# Designing a nanobody against an HrcA C-terminal domain protein

The target is the heat-inducible transcription repressor HrcA C-terminal domain-containing protein from Candidatus Parcubacteria bacterium.

Target sequence: MLTKRQEEILKKLIEDYVKLATPISSEFFEKRHKIGISPPTIRLEFQKLTQQGFLEKPYISSGRIPTDKGYRYFVDNLLEEKIFEIEKLIEEKVEEELKFLQNLMKSLAQISKSLILSYLKKEKMVLKEGWEEILKEPEFLNKESVFKFLDFLEEFEGEIEKLKLNSGIKIYIGKENPLKAGKDFTLIVSRMKILNKEGIFALFGPTRMDYNRNIGLIKSLRRYFEKTCQRRS

Starting nanobody, numbered sequentially along the chain: QVQLVESGGGLVQPGGSLRLSCAASGFTFRSFSFNWYRQVPGQGLEWVTSISIDGSTSYADSVKGRFTVSRDNPKSTVSLQMNSLKPEDTGVYYCMAITIVGKSRAHWGQGTQVTVSS

Computed backbone of the complex, before any changes:
Amino acid sequence: MLTKRQEEILKKLIEDYVKLATPISSEFFEKRHKIGISPPTIRLEFQKLTQQGFLEKPYISSGRIPTDKGYRYFVDNLLEEKIFEIEKLIEEKVEEELKFLQNLMKSLAQISKSLILSYLKKEKMVLKEGWEEILKEPEFLNKESVFKFLDFLEEFEGEIEKLKLNSGIKIYIGKENPLKAGKDFTLIVSRMKILNKEGIFALFGPTRMDYNRNIGLIKSLRRYFEKTCQRRS
Amino acid sequence: QVQLVESGGGLVQPGGSLRLSCAASGFTFRSFSFNWYRQVPGQGLEWVTSISIDGSTSYADSVKGRFTVSRDNPKSTVSLQMNSLKPEDTGVYYCMAITIVGKSRAHWGQGTQVTVSS
């Protein structure tokens, strides 16, 4: 278990790294977060968090980045999820049900900076939005990373009926992913009624993800569809 | 066979303009989103712009207001109009197509050189 000081440092480091995509030094952290702790003390806490497996150095003489274990700790213990009003993301006067869903998915992709996938079980239909959002992220600035991500999507689509999803939201961070091609990415996935149809909603991105925003977005979407489904219970 | 062929690169002075073209063949053009990437000397690839199947566009902050991407479905071409060019725009520009329908696939062109130098 982490001390309250360690939790505050881990939380703020994760938030910085998600935003900046650059390893965080103790000197940079101290200047940025004026938490009344000297750089030597911050350096000691960084070392402790690294020894405990929550942080790592990506290369010699670098600052620190979160590990998958660090992100998992954040999601389980430090989450301050954002709440969204999904109704405000909906374009009025969209008449066709599928067009409505695609427009909503584009909005969700823009907000989450992620690729969004909806699966409608009866129709056996997969919809994807957000390529323009995900491809501009630092993790996708080379062809190999793009191909690895496409392999992940292909594996997910091929296994979508076999995934062991409970009634809640499932979050797979990096190496936690059950799919071989997903080990470098985060998947947030939920069974949900989408326009009164049985389905699966999934959000794909790098492990460097704003979990407060994206988990909050998926939870808000789930509540929205539950409210619009009068036969839930 | 799927092919993407870029053209329109060249040497231009700062402040000048170029129009890149990406000609696509061997697949159903309207079923793909298209992206432009550039490889800057000494760095990896940088995403520049995207155009989706419905014509929606997005741009990197470094090129917004200067670059315009478009697609011509009948001619199976994507164009990138580059205005107010800067030395930092120098690089090899790649057209990339990504499938929206069916299995997710990416196709890359061979690239075209853009050099912005006085």

All structures and binding outcomes here are computed predictions, not laboratory measurements.

## The CDR loops

The first candidate changes binder Asn35 to Asp, Asp54 to Ser, Ile100 to Leu and Ala106 to Pro. Its predicted affinity falls steeply from that of the starting design. Originally, Asp54 in CDR2 forms a salt bridge with target Lys106, while the other three residues only graze the target. The variant cannot be placed reliably, so its contacts cannot show which mutation does the harm. All four are discarded.

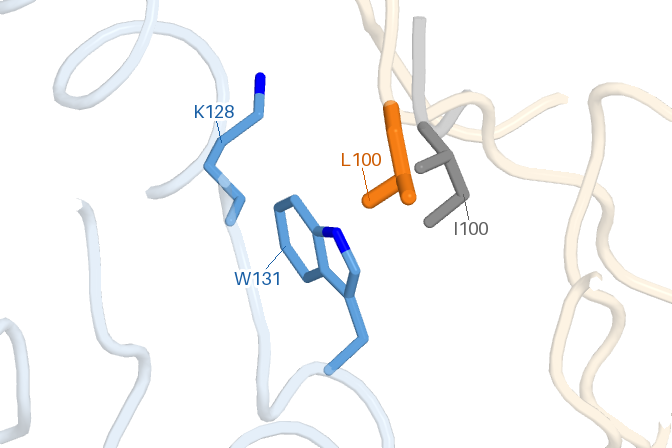
Ile100 to Leu, overlaid on the earlier pose, with the old side chain gray, the new one orange, and target Lys128 and Trp131 blue. These views use one predicted model apiece and draw its polar contacts as dashes; only those that persist from model to model count as bonds in the text.

Changing Ile98 to Val and Arg105 to Lys, both in CDR3, leaves predicted binding about the same. Ile98 rests against target Trp131 and Leu150, and valine, one carbon smaller, keeps only the Trp131 contact. Either basic residue at 105 just brushes target Leu150. The starting design remains the best so far.

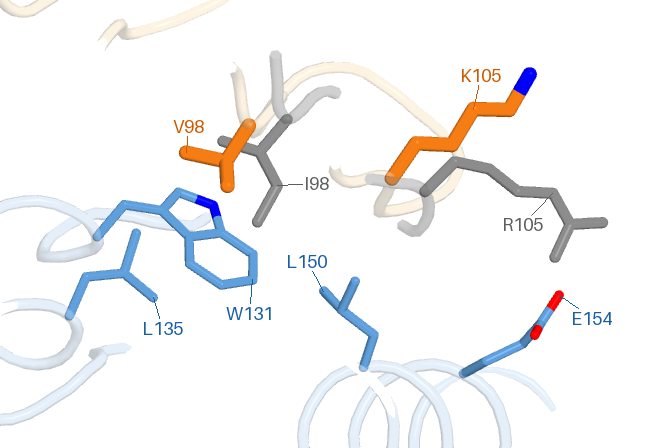
Ile98 to Val and Arg105 to Lys, with target Trp131, Leu135, Leu150 and Glu154.

With Ala106 to Phe in CDR3, the nanobody is expected to bind less tightly. The ring packs against target Phe147 and Leu150, which alanine hardly reaches. Binder Ser58 also meets target Glu132, and binder Ile100 and Gly102 gain backbone hydrogen bonds with target Lys128 and Val126. However, target Leu135 loses both its backbone hydrogen bond from binder Tyr37 and its packing with binder Met96. These losses may outweigh the gains, and alanine stays.

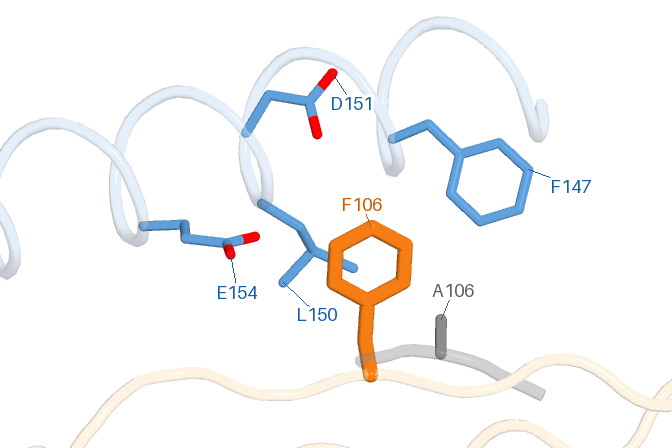
Ala106 to Phe, with target Phe147, Leu150, Asp151 and Glu154.

For the candidate with Arg30 to Ser and Ser31 to Asp, predicted affinity stays roughly level. Neither CDR1 position holds a lasting contact before or after, which probably explains why the change in charge matters so little. Neither mutation is kept.

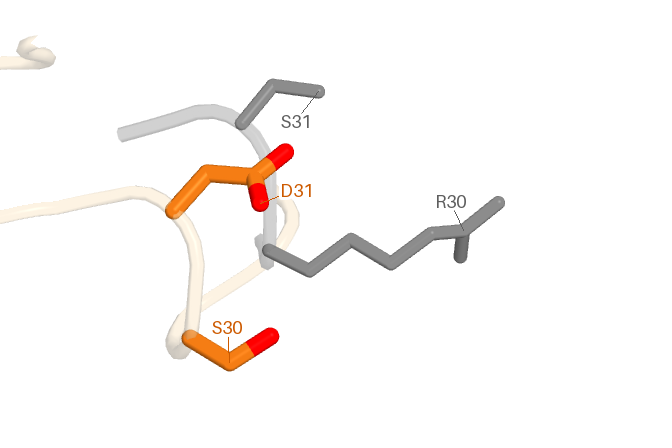
Arg30 to Ser and Ser31 to Asp, with no target residue near enough to draw.

Mutating Ile100 to Phe in CDR3 makes little difference to modelled binding. The larger side chain settles against target Lys128 and Trp131, which isoleucine only skims. Extra packing here is apparently not enough, and the starting design stands.

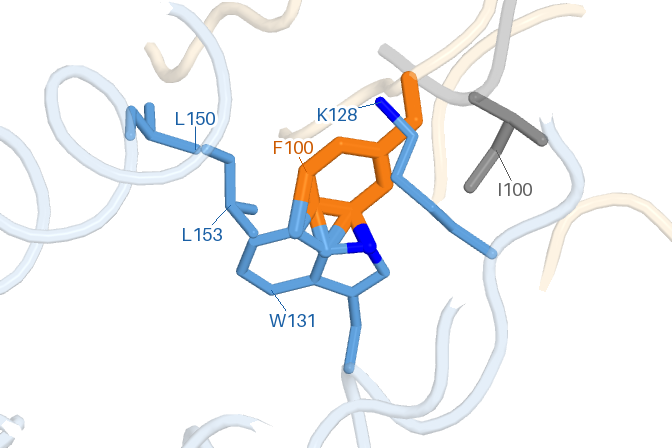
Ile100 to Phe, with target Lys128, Trp131, Leu150 and Leu153.

## CDR2 and the charged residues facing it

With Ser50 to Leu, Ser52 to Arg, Asp54 to Pro and Arg105 to Ser, the binder is expected to bind less tightly. Beforehand, Ser50 lies against target Glu132, Ser52 grazes it, and Arg105 in CDR3 grazes target Leu150. Proline cannot replace the salt bridge from Asp54 to target Lys106, but no dependable pose emerges, so the cause is uncertain. The set is dropped.

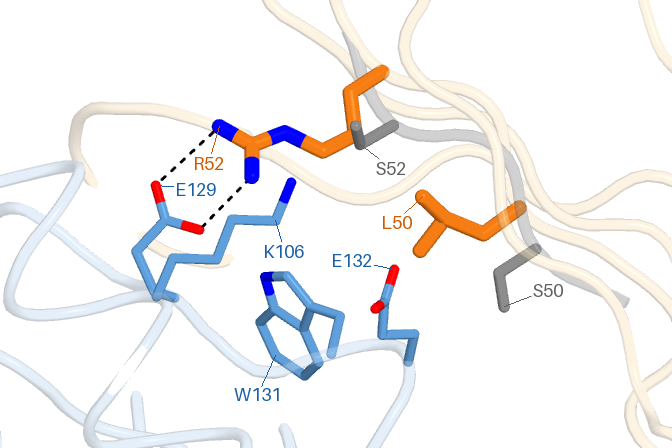
Ser52 to Arg and Ser50 to Leu, with target Lys106, Glu129, Trp131 and Glu132.

For the variant with Asn35 to Met and Asp54 to Trp, predicted affinity falls. Position 35 in CDR1 trades a faint contact with target Leu135 for packing on target Trp131. Trp54 leans on target Lys99 instead of pairing with Lys106, and binder Met96 loses target Leu135. The new packing seems a poor exchange, and neither mutation is retained.

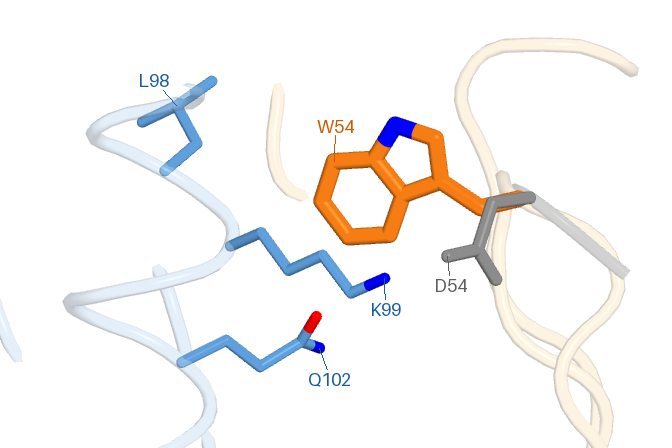
Asp54 to Trp, with the old binder overlaid on the new pose beside target Leu98, Lys99 and Gln102.

Combining Asp54 to Glu with Ala106 to Ser makes predicted binding weaker. Glutamate keeps the negative charge but is longer, and the salt bridge to target Lys106 gives way to a probably repulsive approach to target Glu129. Ser106 packs on target Leu150, while binder Tyr37 loses its hydrogen bond to target Leu135. This pair is also set aside.

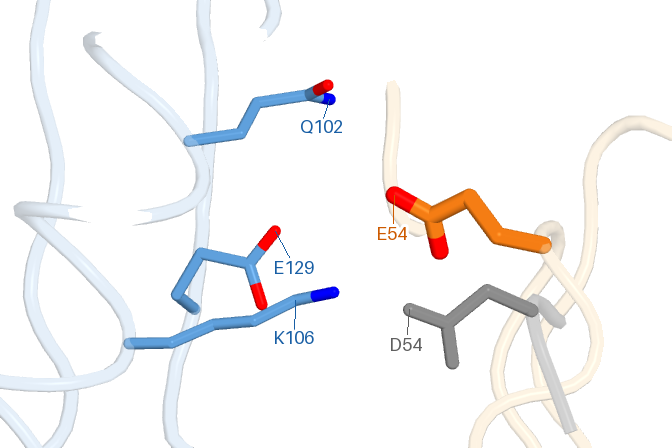
Asp54 to Glu, with target Gln102, Lys106 and Glu129.

With Asp54 to Ser alone, the nanobody is expected to bind less tightly. Neutral serine scarcely reaches target Lys106, and the bond from binder Tyr37 to target Leu135 disappears again. This candidate isolates position 54 and suggests that its salt bridge helps seat the wider interface. Asp54 stays.

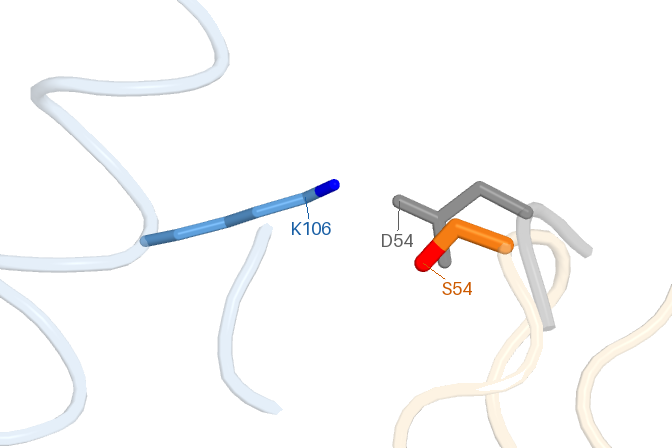
Asp54 to Ser, with target Lys106.

## CDR3 and the surface around target Trp131

For the candidate with Ile100 to Thr and Ser104 to Pro, predicted affinity rises. Thr100 packs on target Trp131, which isoleucine only brushes. Ser104 skims several target residues, whereas Pro104 sits against Leu150 in a target helix. Proline offers a nonpolar ring and may stiffen the loop, though the two mutations' contributions cannot be separated. This becomes the best design so far.

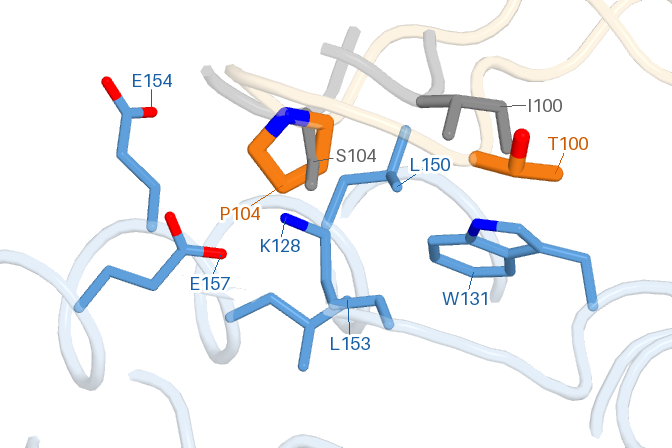
Ser104 to Pro and Ile100 to Thr, with target Lys128, Trp131, Leu150, Leu153, Glu154 and Glu157.

Adding Thr99 to Ile to that design makes predicted binding much weaker. Thr99 touches target Trp131 only lightly, and the variant has no reliable placement, so the contacts do not explain the drop. The mutation is not adopted here.

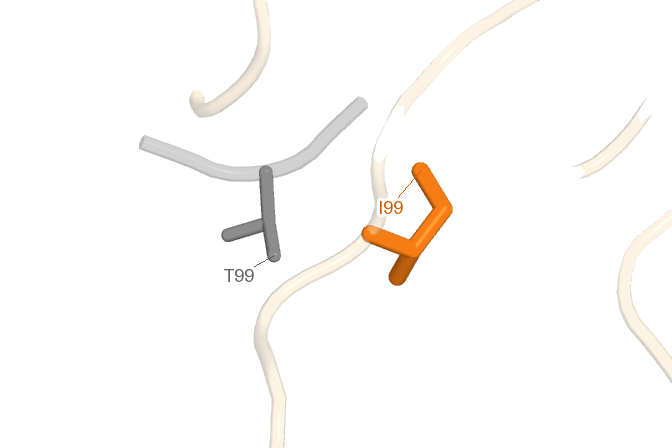
Thr99 to Ile, overlaid on the earlier pose, with no target residue close enough to show.

With Asn35 to His, Thr99 to Ile, Val101 to Gln and Arg105 to Val, the binder is expected to bind more tightly than the best design so far. His35 turns a glancing contact with target Leu135 into packing. The Ile99 backbone hydrogen-bonds to target Trp131, and Gln101 bonds to the backbone of target Lys128, where valine has no steady partner. Position 105 still only grazes target Leu150. Elsewhere, binder Leu45, Pro104 and Trp108 gain packing with target Asn142, Glu154 and Val146, respectively.

Ile99 is harmful when added alone, so its effect appears to depend on the accompanying mutations. All four are carried forward.

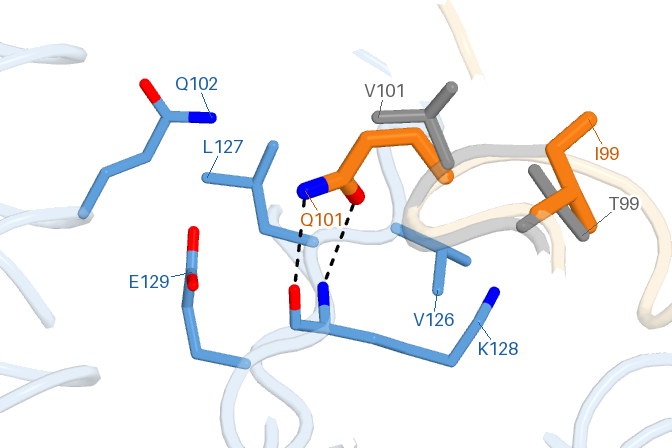
Val101 to Gln and Thr99 to Ile, with target Gln102 and Val126 through Glu129.

For the Thr100 to Val variant, predicted affinity rises further. Valine has a similar shape, with a methyl in place of the hydroxyl. It preserves the packing on target Trp131 and adds a hydrogen bond to it through the binder backbone, while binder Gln101 gains packing on target Lys128. Since phenylalanine brings no gain in the starting design, compact size may matter alongside nonpolar character. Val100 joins the best design so far.

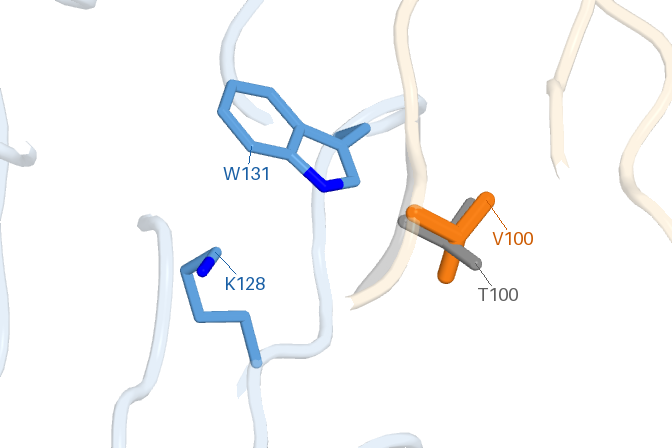
Thr100 to Val, with target Lys128 and Trp131.

Changing Ser33 to Asn, His35 to Arg, Asp54 to Thr and Pro104 to Ser makes predicted binding far weaker. The nanobody adopts a different pose. In CDR1, position 33 moves from grazing target Trp131 and Glu132 to packing on Leu141, while position 35 leaves target Leu135 and bonds to the backbone of Lys136 and Glu137. Thr54 has no steady contact, and Ser104 exchanges helix packing for hydrogen bonds with target Tyr17 and Glu139. Losing several anchors together plausibly causes the shift, and the candidate is rejected.

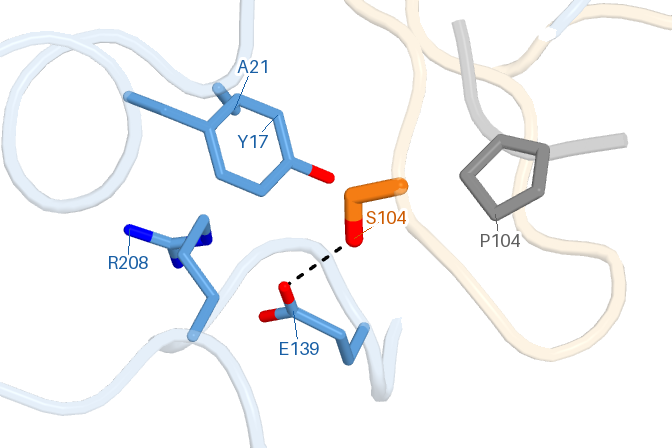
Pro104 to Ser, with the old binder overlaid on the new pose near target Tyr17, Ala21, Glu139 and Arg208.

## The whole interface

The best design overall carries Asn35 to His, Thr99 to Ile, Ile100 to Val, Val101 to Gln, Ser104 to Pro and Arg105 to Val. Its predicted binding is far better than at the start, and its interface is modelled with confidence.

Final sequence: QVQLVESGGGLVQPGGSLRLSCAASGFTFRSFSFHWYRQVPGQGLEWVTSISIDGSTSYADSVKGRFTVSRDNPKSTVSLQMNSLKPEDTGVYYCMAIIVQGKPVAHWGQGTQVTVSS

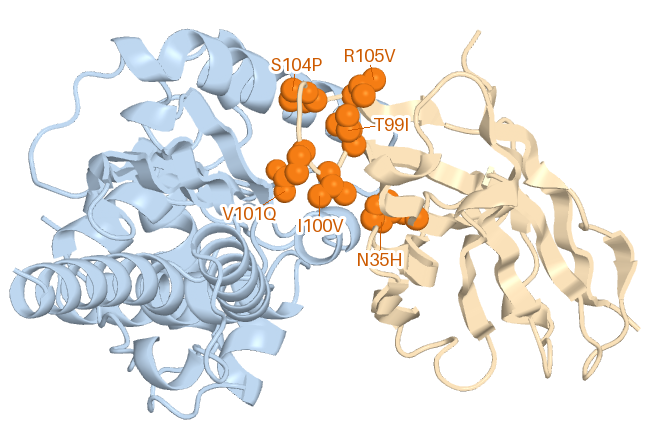
The final complex, with the target pale blue, the binder pale orange and the mutated side chains as orange spheres.

The predictions favor a CDR3 that combines nonpolar packing with backbone hydrogen bonds. Aliphatic residues at 98 and 100 cover target Trp131, with valine preferred at 100. The backbones of 99 and 100 bond to that tryptophan, while Gln101 and Gly102 engage the target strand at Lys128. Pro104 lies along the target helix from Leu150 to Glu157, and positively charged Lys103 pairs with target Glu154.

Outside that stretch, they favor a short acidic side chain at binder position 54 facing target Lys106, and binder His35, Tyr37 and Met96 gathered around target Leu135. Large nonpolar framework residues complete the surface: Leu45 meets target Leu141, Trp47 meets target Lys136, and Trp108 meets target Val146 and Phe147.

The predictions argue against replacing Asp54, putting a bulky ring at 106, or introducing Ile99 without its companion mutations. New contacts do not appear to pay when they cost the binder its hold on target Lys106 or Leu135.